# A nanobody against a helix and its neighbouring loops

The surface covered by this nanobody (VHH) consisted of one face of a helix, the loop after it, a short stretch of strand and a second loop. It belonged to a dinitrogenase iron-molybdenum cofactor biosynthesis domain-containing protein from an Oscillospiraceae bacterium.

Target sequence: MIKVLPIQSKLRQEEICIKCGVEYDADLLAYAVSVDDRLSGICQFKLTDKGGVIYDIAATTDHYDADALFVMGRGALNFIDLCGVHYATYVGNSAEDSLLKKIGFKKNNDGVYEIDLNGFFTDHCH

Starting nanobody: QVQLQESGGGLVQAGGSLRLSCAASGSFSSINFMGWYRQAPGKQREFVAISSKNKGSPAGSVKGRFTISRDNAKNTVYLQMNSLEPEDTAVYYCNVEADSRDYWGQGTQVTVSA

Co-folded model of the target and the binder:
Amino acid sequence: MIKVLPIQSKLRQEEICIKCGVEYDADLLAYAVSVDDRLSGICQFKLTDKGGVIYDIAATTDHYDADALFVMGRGALNFIDLCGVHYATYVGNSAEDSLLKKIGFKKNNDGVYEIDLNGFFTDHCH
Amino acid sequence: QVQLQESGGGLVQAGGSLRLSCAASGSFSSINFMGWYRQAPGKQREFVAISSKNKGSPAGSVKGRFTISRDNAKNTVYLQMNSLEPEDTAVYYCNVEADSRDYWGQGTQVTVSA
Repeated sequence: MIKVLPIQSKLRQEEICIKCGVEYDADLLAYAVSVDDRLSGICQFKLTDKGGVIYDIAATTDHYDADALFVMGRGALNFIDLCGVHYATYVGNSAEDSLLKKIGFKKNNDGVYEIDLNGFFTDHCH
Repeated sequence: QVQLQESGGGLVQAGGSLRLSCAASGSFSSINFMGWYRQAPGKQREFVAISSKNKGSPAGSVKGRFTISRDNAKNTVYLQMNSLEPEDTAVYYCNVEADSRDYWGQGTQVTVSA
């Protein structure tokens, strides 16, 4: 079972960042994803006045589960949208292009991954 | 079945050093992570340092004082603890993730006196 949950403490966030091979940043919010109670990935992100910013969508270094990463990425975007922020970018280097596009990001003319969240979750819920 | 043998704990004065070690043995095909956690009286168990096969990282709170290293051939992880402070007093636990399962040591007491 895929579970996406907010990380409860900054010490736990740092621990998970190490297991996922990404840089810990105490100023970021984070979700972790598990599959059958096994840690499978992390997403670090923040909310700004100009949109949500996703820094990481990364698997643990010992195991790659693309479906878990997809659910986690969508979960973080849904949280951003529910907070009233209807635009997000991905600015990291941990996620592959194919995963980002599956999640719903588009690469613009400047090479930036971005997503318009207006209607994204309500229009795709069938 | 995985067995963990911890050693190296004890009593030391502030500013002193200790080296913990933990050797994993038994039946397993792979060890993904080895690390150290600690629990002080009245506190929750907290992360101290974790090593993958290739890289070890201490928690930010002990970076510069504690160093984790790993001997993959011996399935052994070490924690070098320098410049010890009374706040480092805790039971230190070895943790090994082998074949997607967590194994915990019995714990070793580290006491740092003023």

Every structure and outcome here reflects a computed picture of the interface, and none was measured. Numbering is sequential along each chain and follows no antibody scheme. All changed residues are the binder's.

## Around the target's Ile18 and Asp62

With glycine in place of Ser57, tyrosine in place of Glu97 and proline in place of Ala98, the first candidate ranked far worse than the start. Ser57 in CDR2 had rested against target Ile18. In CDR3, Glu97 had sat near the like-charged target Asp62, and Ala98 had no steady partner. Removing that repulsion might have helped, but the candidate had no reliable pose to examine.

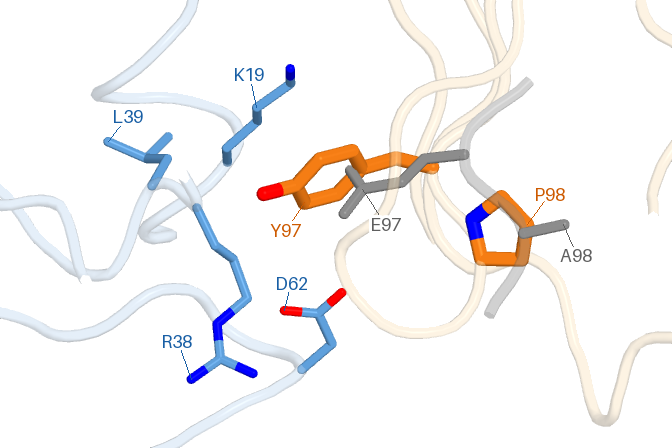
Tyrosine in place of Glu97 and proline in place of Ala98, with old side chains gray, new ones orange, and target Lys19, Arg38, Leu39 and Asp62 blue. In every panel, a dashed line is a polar contact in that particular model; the description keeps to bonds found in a majority of the models.

Arginine in place of Ser57, asparagine in place of Ala59 and glutamine in place of Glu97 underperformed the start in silico. Ala59 had only grazed target Leu11 and Glu14. A long, charged arginine may have been a poor neighbour for target Ile18, though the binder's placement was too uncertain to tell.

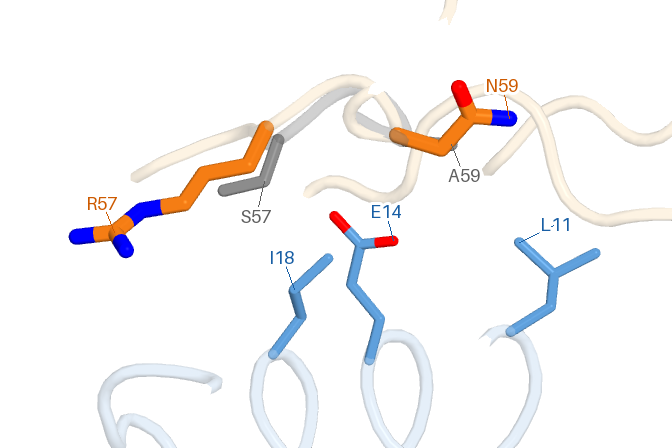
Arginine in place of Ser57 and asparagine in place of Ala59, with target Leu11, Glu14 and Ile18.

Predicted affinity fell sharply with tyrosine in place of Phe33 and glutamate in place of Asp99. Phe33 in CDR1 had lain against target Lys19 and Asp62, while Asp99 had no lasting contact. No dependable pose emerged to explain the cost of such conservative changes, and the start remained the best design so far.

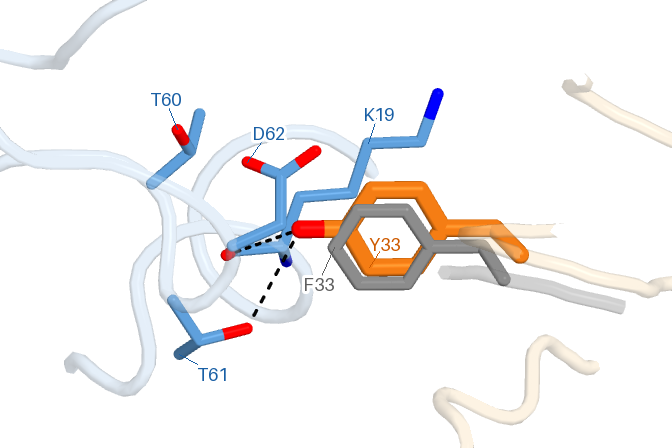
Tyrosine in place of Phe33, with target Lys19, Thr60, Thr61 and Asp62.

Tyrosine in place of Asn32, proline in place of Ala98 and lysine in place of Arg101 together ranked better, and all were carried forward. Asn32 had hydrogen-bonded to target Asp62. The larger tyrosine covered target Thr61 and Asp62 and hydrogen-bonded to the threonine's side chain and backbone. Binder Glu97 also lost its unfavourable approach to that aspartate. Positions 98 and 101 had no steady contact before or after, making Tyr32 a plausible but unproven source of the gain.

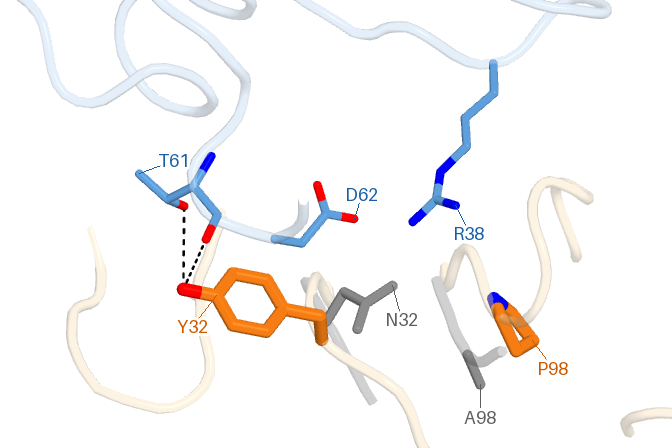
Tyrosine in place of Asn32 and proline in place of Ala98, with target Arg38, Thr61 and Asp62.

## The helix face and the nearby strand

Predicted affinity rose with glycine in place of Ile50, glycine in place of Ser57 and tyrosine in place of Glu97, giving a new best design so far. Ile50 had been pressing on target Glu15 and Lys19, and Ser57 on target Ile18, which both glycines only brushed. Position 97 traded a salt bridge with target Lys19 for packing against target Leu39 and a hydrogen bond to its backbone.

The pose shifted, and the backbones of binder Tyr32 and Phe33 now bonded to target Asp62, although Tyr32 lost its bond to the side chain of target Thr61. Gly57 and Tyr97 had also appeared in the first candidate, so their value probably depended on context, perhaps the room opened at position 50.

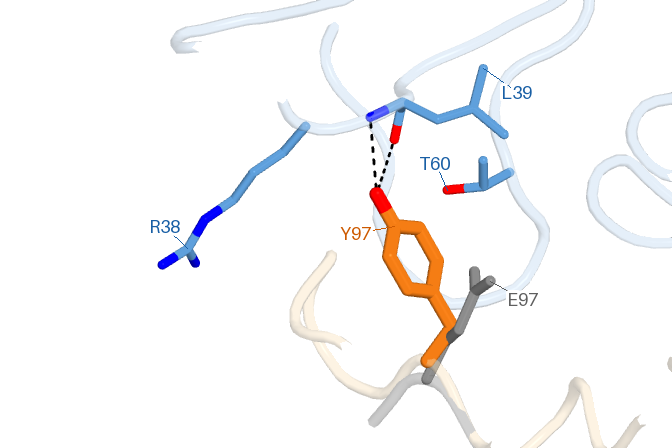
Tyrosine in place of Glu97, with the old binder laid onto the new pose beside target Arg38, Leu39 and Thr60.

A candidate with tyrosine in place of Phe33 and serine in place of Gly56 outperformed that design in silico, and both changes were kept. Tyr33 retained the packing against target Ile18 and Lys19 and the backbone bond to target Asp62, while position 56 still only skimmed Ile18. The new contacts lay elsewhere: binder Ser52 met target Ile18, and binder Lys55 reached target Val22 and Glu23. CDR2 may have settled more closely, but neither change could be credited alone.

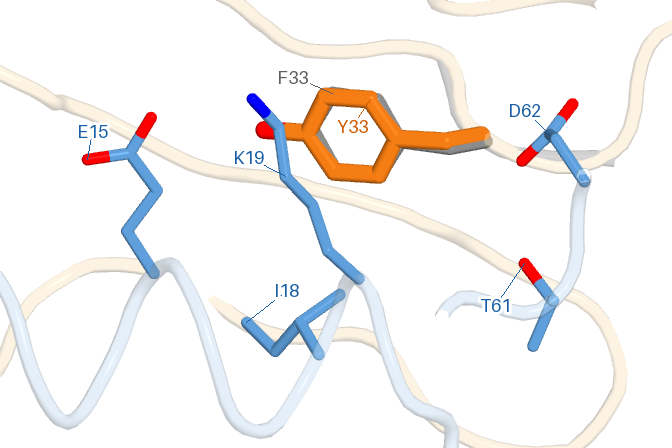
Tyrosine in place of Phe33, with target Glu15, Ile18, Lys19, Thr61 and Asp62.

## Between the helix end and the target's Thr61

Asparagine in place of both Tyr32 and Ser52 was predicted to be neutral and was not kept. Asn32 preserved the backbone bond to target Asp62 and bonded to the backbone of target Thr61. Asn52 kept serine's contacts with target Ile18 and Thr61 and added a bond to the Ile18 backbone, while binder Lys53 left Thr61. In this setting, a ring at position 32 appeared dispensable.

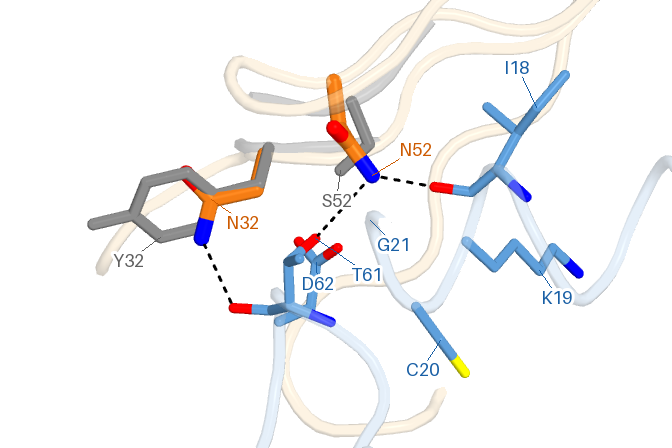
Asparagine in place of Ser52 and Tyr32, with target Ile18, Lys19, Thr61 and Asp62.

Asparagine in place of Tyr32 and Ser52, now with glutamate in place of Asp102, ranked far worse than the best design so far. Asp102 had hardly touched target Lys19, whereas the longer glutamate formed a salt bridge with it, and Asn52 also bonded to that lysine's backbone. Glu102 was the only difference from the preceding candidate, so the loss traced to it in this background, though the favourable-looking contacts did not explain why.

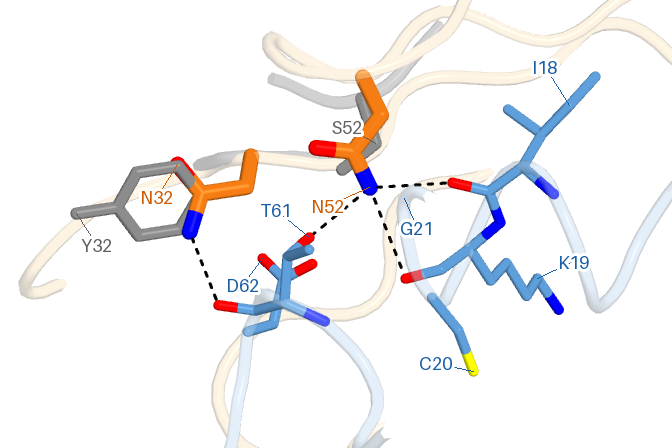
Asparagine in place of Ser52 and Tyr32, beside target Ile18 to Gly21, Thr61 and Asp62.

Isoleucine in place of Tyr33 with methionine in place of Ser51 was predicted to be strongly deleterious. Ser51 had been at the fringe of target Ile18, and the candidate could not be placed reliably. A branched side chain may have replaced the flat ring poorly against target Ile18 and Lys19, or methionine may have crowded CDR2.

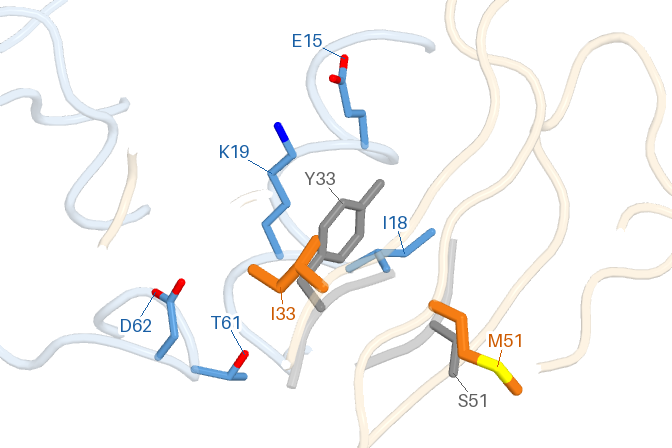
Isoleucine in place of Tyr33 and methionine in place of Ser51, with target Ile18, Lys19 and Asp62.

Predicted affinity held about level with asparagine in place of Ser52 and glutamate in place of Asp99, and neither was adopted. Asn52 added hydrogen bonds to the backbone of target Ile18 and Lys19, while position 99 stayed marginal to target Arg38 and Asp62. The new bonds may only have repaid the cost of taking polar groups out of water.

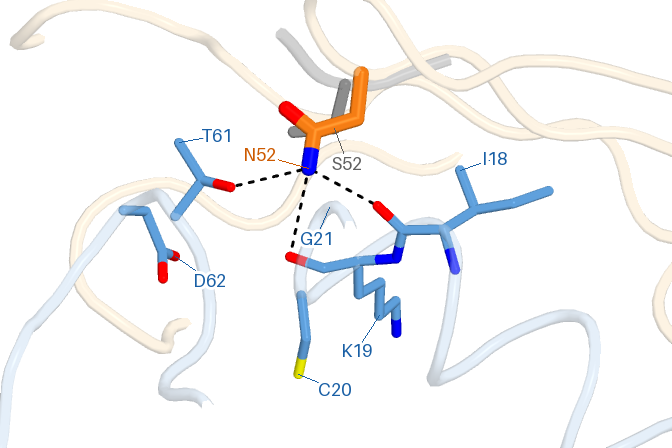
Asparagine in place of Ser52, with target Ile18, Lys19 and Thr61.

The candidate with asparagine in place of Ser51, tyrosine in place of Lys55 and glutamine in place of Ser100 ranked worse. Tyr55 still lay along target Gly21 to Glu23 and also reached Ile18, but lysine's salt bridge to Glu23 was gone. Gln100 stayed against target Arg38, met target His63, and hydrogen-bonded to target Ser40 and the Leu39 backbone. Position 51 remained peripheral. The lost charge pair may have outweighed the added contacts.

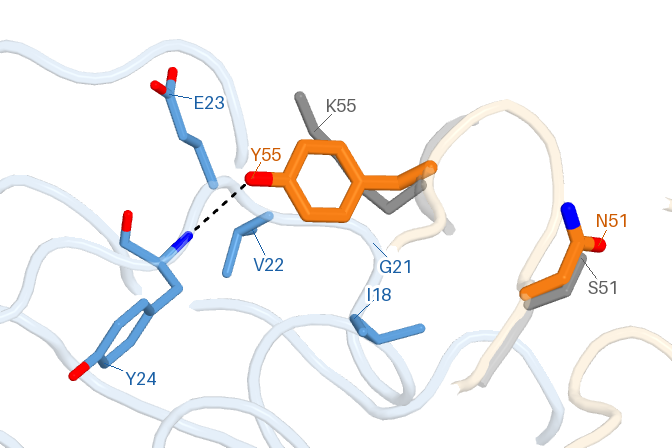
Tyrosine in place of Lys55 and asparagine in place of Ser51, with target Ile18, Gly21, Val22 and Glu23.

## The CDRs over the target's Ile18 and Lys19

Glutamate in place of Tyr33, tyrosine in place of Ser51 and asparagine in place of Ser52 underperformed heavily in silico. No trustworthy pose was found. Asn52 had been tolerated before, so suspicion fell on the charge replacing a ring beside hydrophobic target Ile18, or on the bulk at position 51.

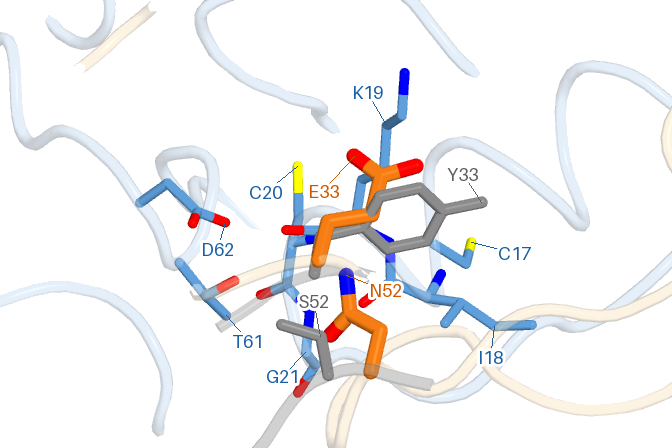
Glutamate in place of Tyr33 and asparagine in place of Ser52, laid onto the earlier pose with target Ile18, Lys19, Thr61 and Asp62.

With leucine in place of Ile31 and glutamine in place of Gly57, predicted affinity fell steeply. Position 31 lost its faint contact with target Asp62, and Gln57 leaned on target Ile18, which glycine had only brushed. Binder Tyr32 and Tyr33 both lost their backbone bonds to that aspartate, suggesting that one or both changes had displaced CDR1.

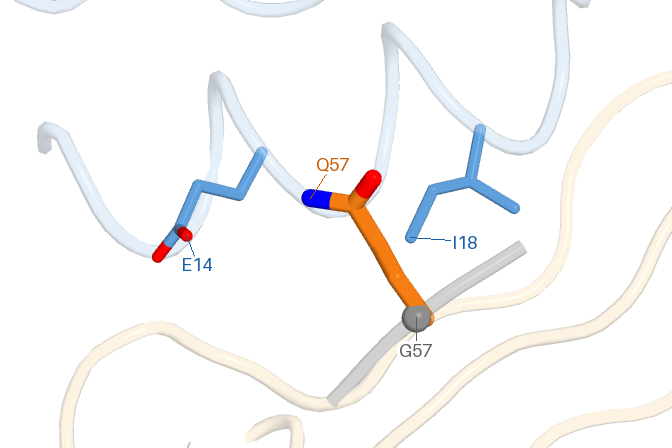
Glutamine in place of Gly57, with target Glu14 and Ile18.

Phenylalanine in place of Tyr33 and isoleucine in place of Gly50, both returns to the starting residues, ranked far worse. The pose became uncertain. Phe33 had sat against target Ile18 and Lys19 in an earlier improved design with Gly50, so renewed bulk at position 50 seemed the likelier cause.

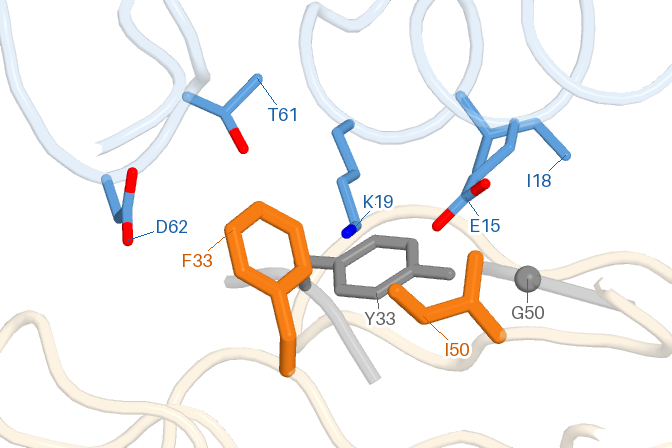
Phenylalanine in place of Tyr33 and isoleucine in place of Gly50, with target Glu15, Ile18 and Lys19.

Phenylalanine in place of Tyr32, arginine in place of Tyr33 and leucine in place of Gly57 were together predicted to be highly deleterious. No clear arrangement replaced the old contacts with target Ile18, Lys19, Thr61 and Asp62. Arginine may have been repelled by that lysine, and leucine may have crowded the helix.

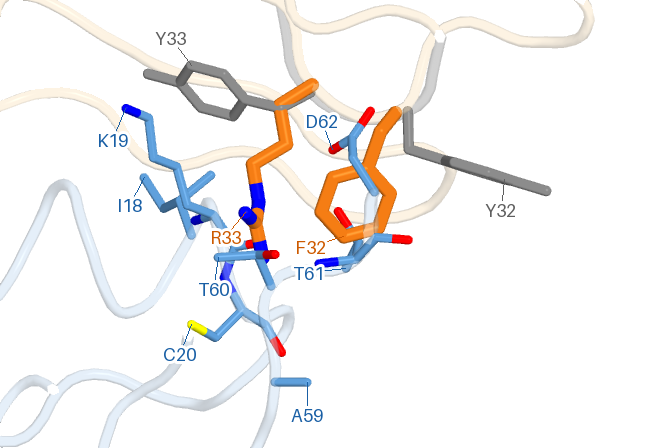
Arginine in place of Tyr33 and phenylalanine in place of Tyr32, laid onto the earlier pose with target Ile18, Lys19, Thr61 and Asp62.

Phenylalanine in place of Tyr33 with threonine in place of Tyr97 ranked far below the best design so far. The short threonine lost tyrosine's packing and hydrogen bond at target Leu39, and Phe33 kept target Lys19 but not Ile18. Both CDR1 backbone bonds to target Asp62 disappeared, and binder Ser100 left target Arg38. Losing the hold on the strand plausibly loosened the rest, although the two changes were not separated.

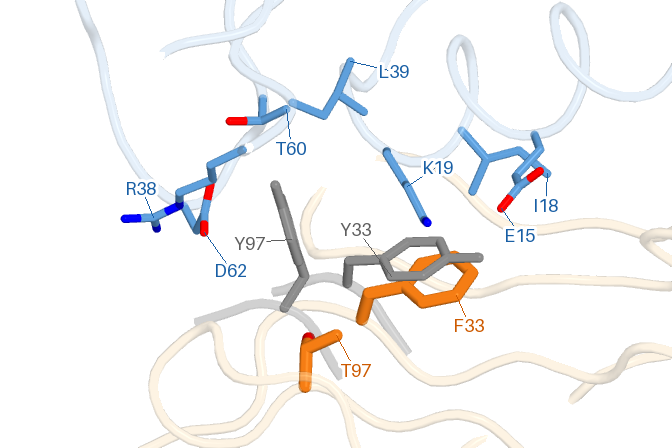
Phenylalanine in place of Tyr33 and threonine in place of Tyr97, with target Ile18, Lys19, Arg38, Leu39 and Asp62.

## The whole interface

The best design overall was the sixth candidate, which differed from the start by carrying Tyr32, Tyr33, Gly50, Ser56, Gly57, Tyr97, Pro98 and Lys101. It ranked far better than the start, and its interface was predicted with confidence.

Final nanobody: QVQLQESGGGLVQAGGSLRLSCAASGSFSSIYYMGWYRQAPGKQREFVAGSSKNKSGPAGSVKGRFTISRDNAKNTVYLQMNSLEPEDTAVYYCNVYPDSKDYWGQGTQVTVSA

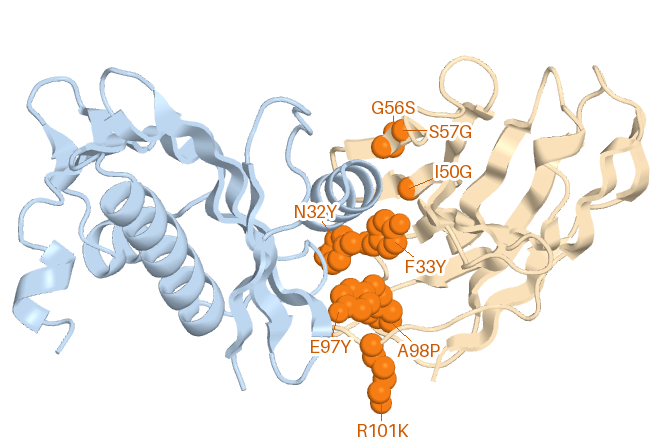
The final complex, with the target pale blue, the binder pale orange and side chains that differ from the start as orange spheres.

The predictions favoured aromatic binder residues along the target helix: Tyr33 against Ile18 and Lys19, framework Phe47 across Leu11, Glu14, Glu15 and Ile18, and framework Tyr37 bonded to Glu15. The backbone of binder Gly60 also bonded to target Glu14, though these framework positions were never varied.

Around the helix, they favoured a CDR1 backbone bonded to target Asp62, with tyrosine or asparagine at 32, and serine or asparagine at 52 beside target Thr61. They also favoured a positive side chain at 55 for target Glu23, a tyrosine at 97 reaching target Leu39, and glycines at 50 and 57 leaving room for target Ile18.

Mostly on the evidence of combined changes, they disfavoured non-aromatic residues at binder position 33, bulk at 50, 51 or 57, and glutamate at 102. Extra hydrogen bonds or salt bridges were not enough by themselves to raise predicted affinity.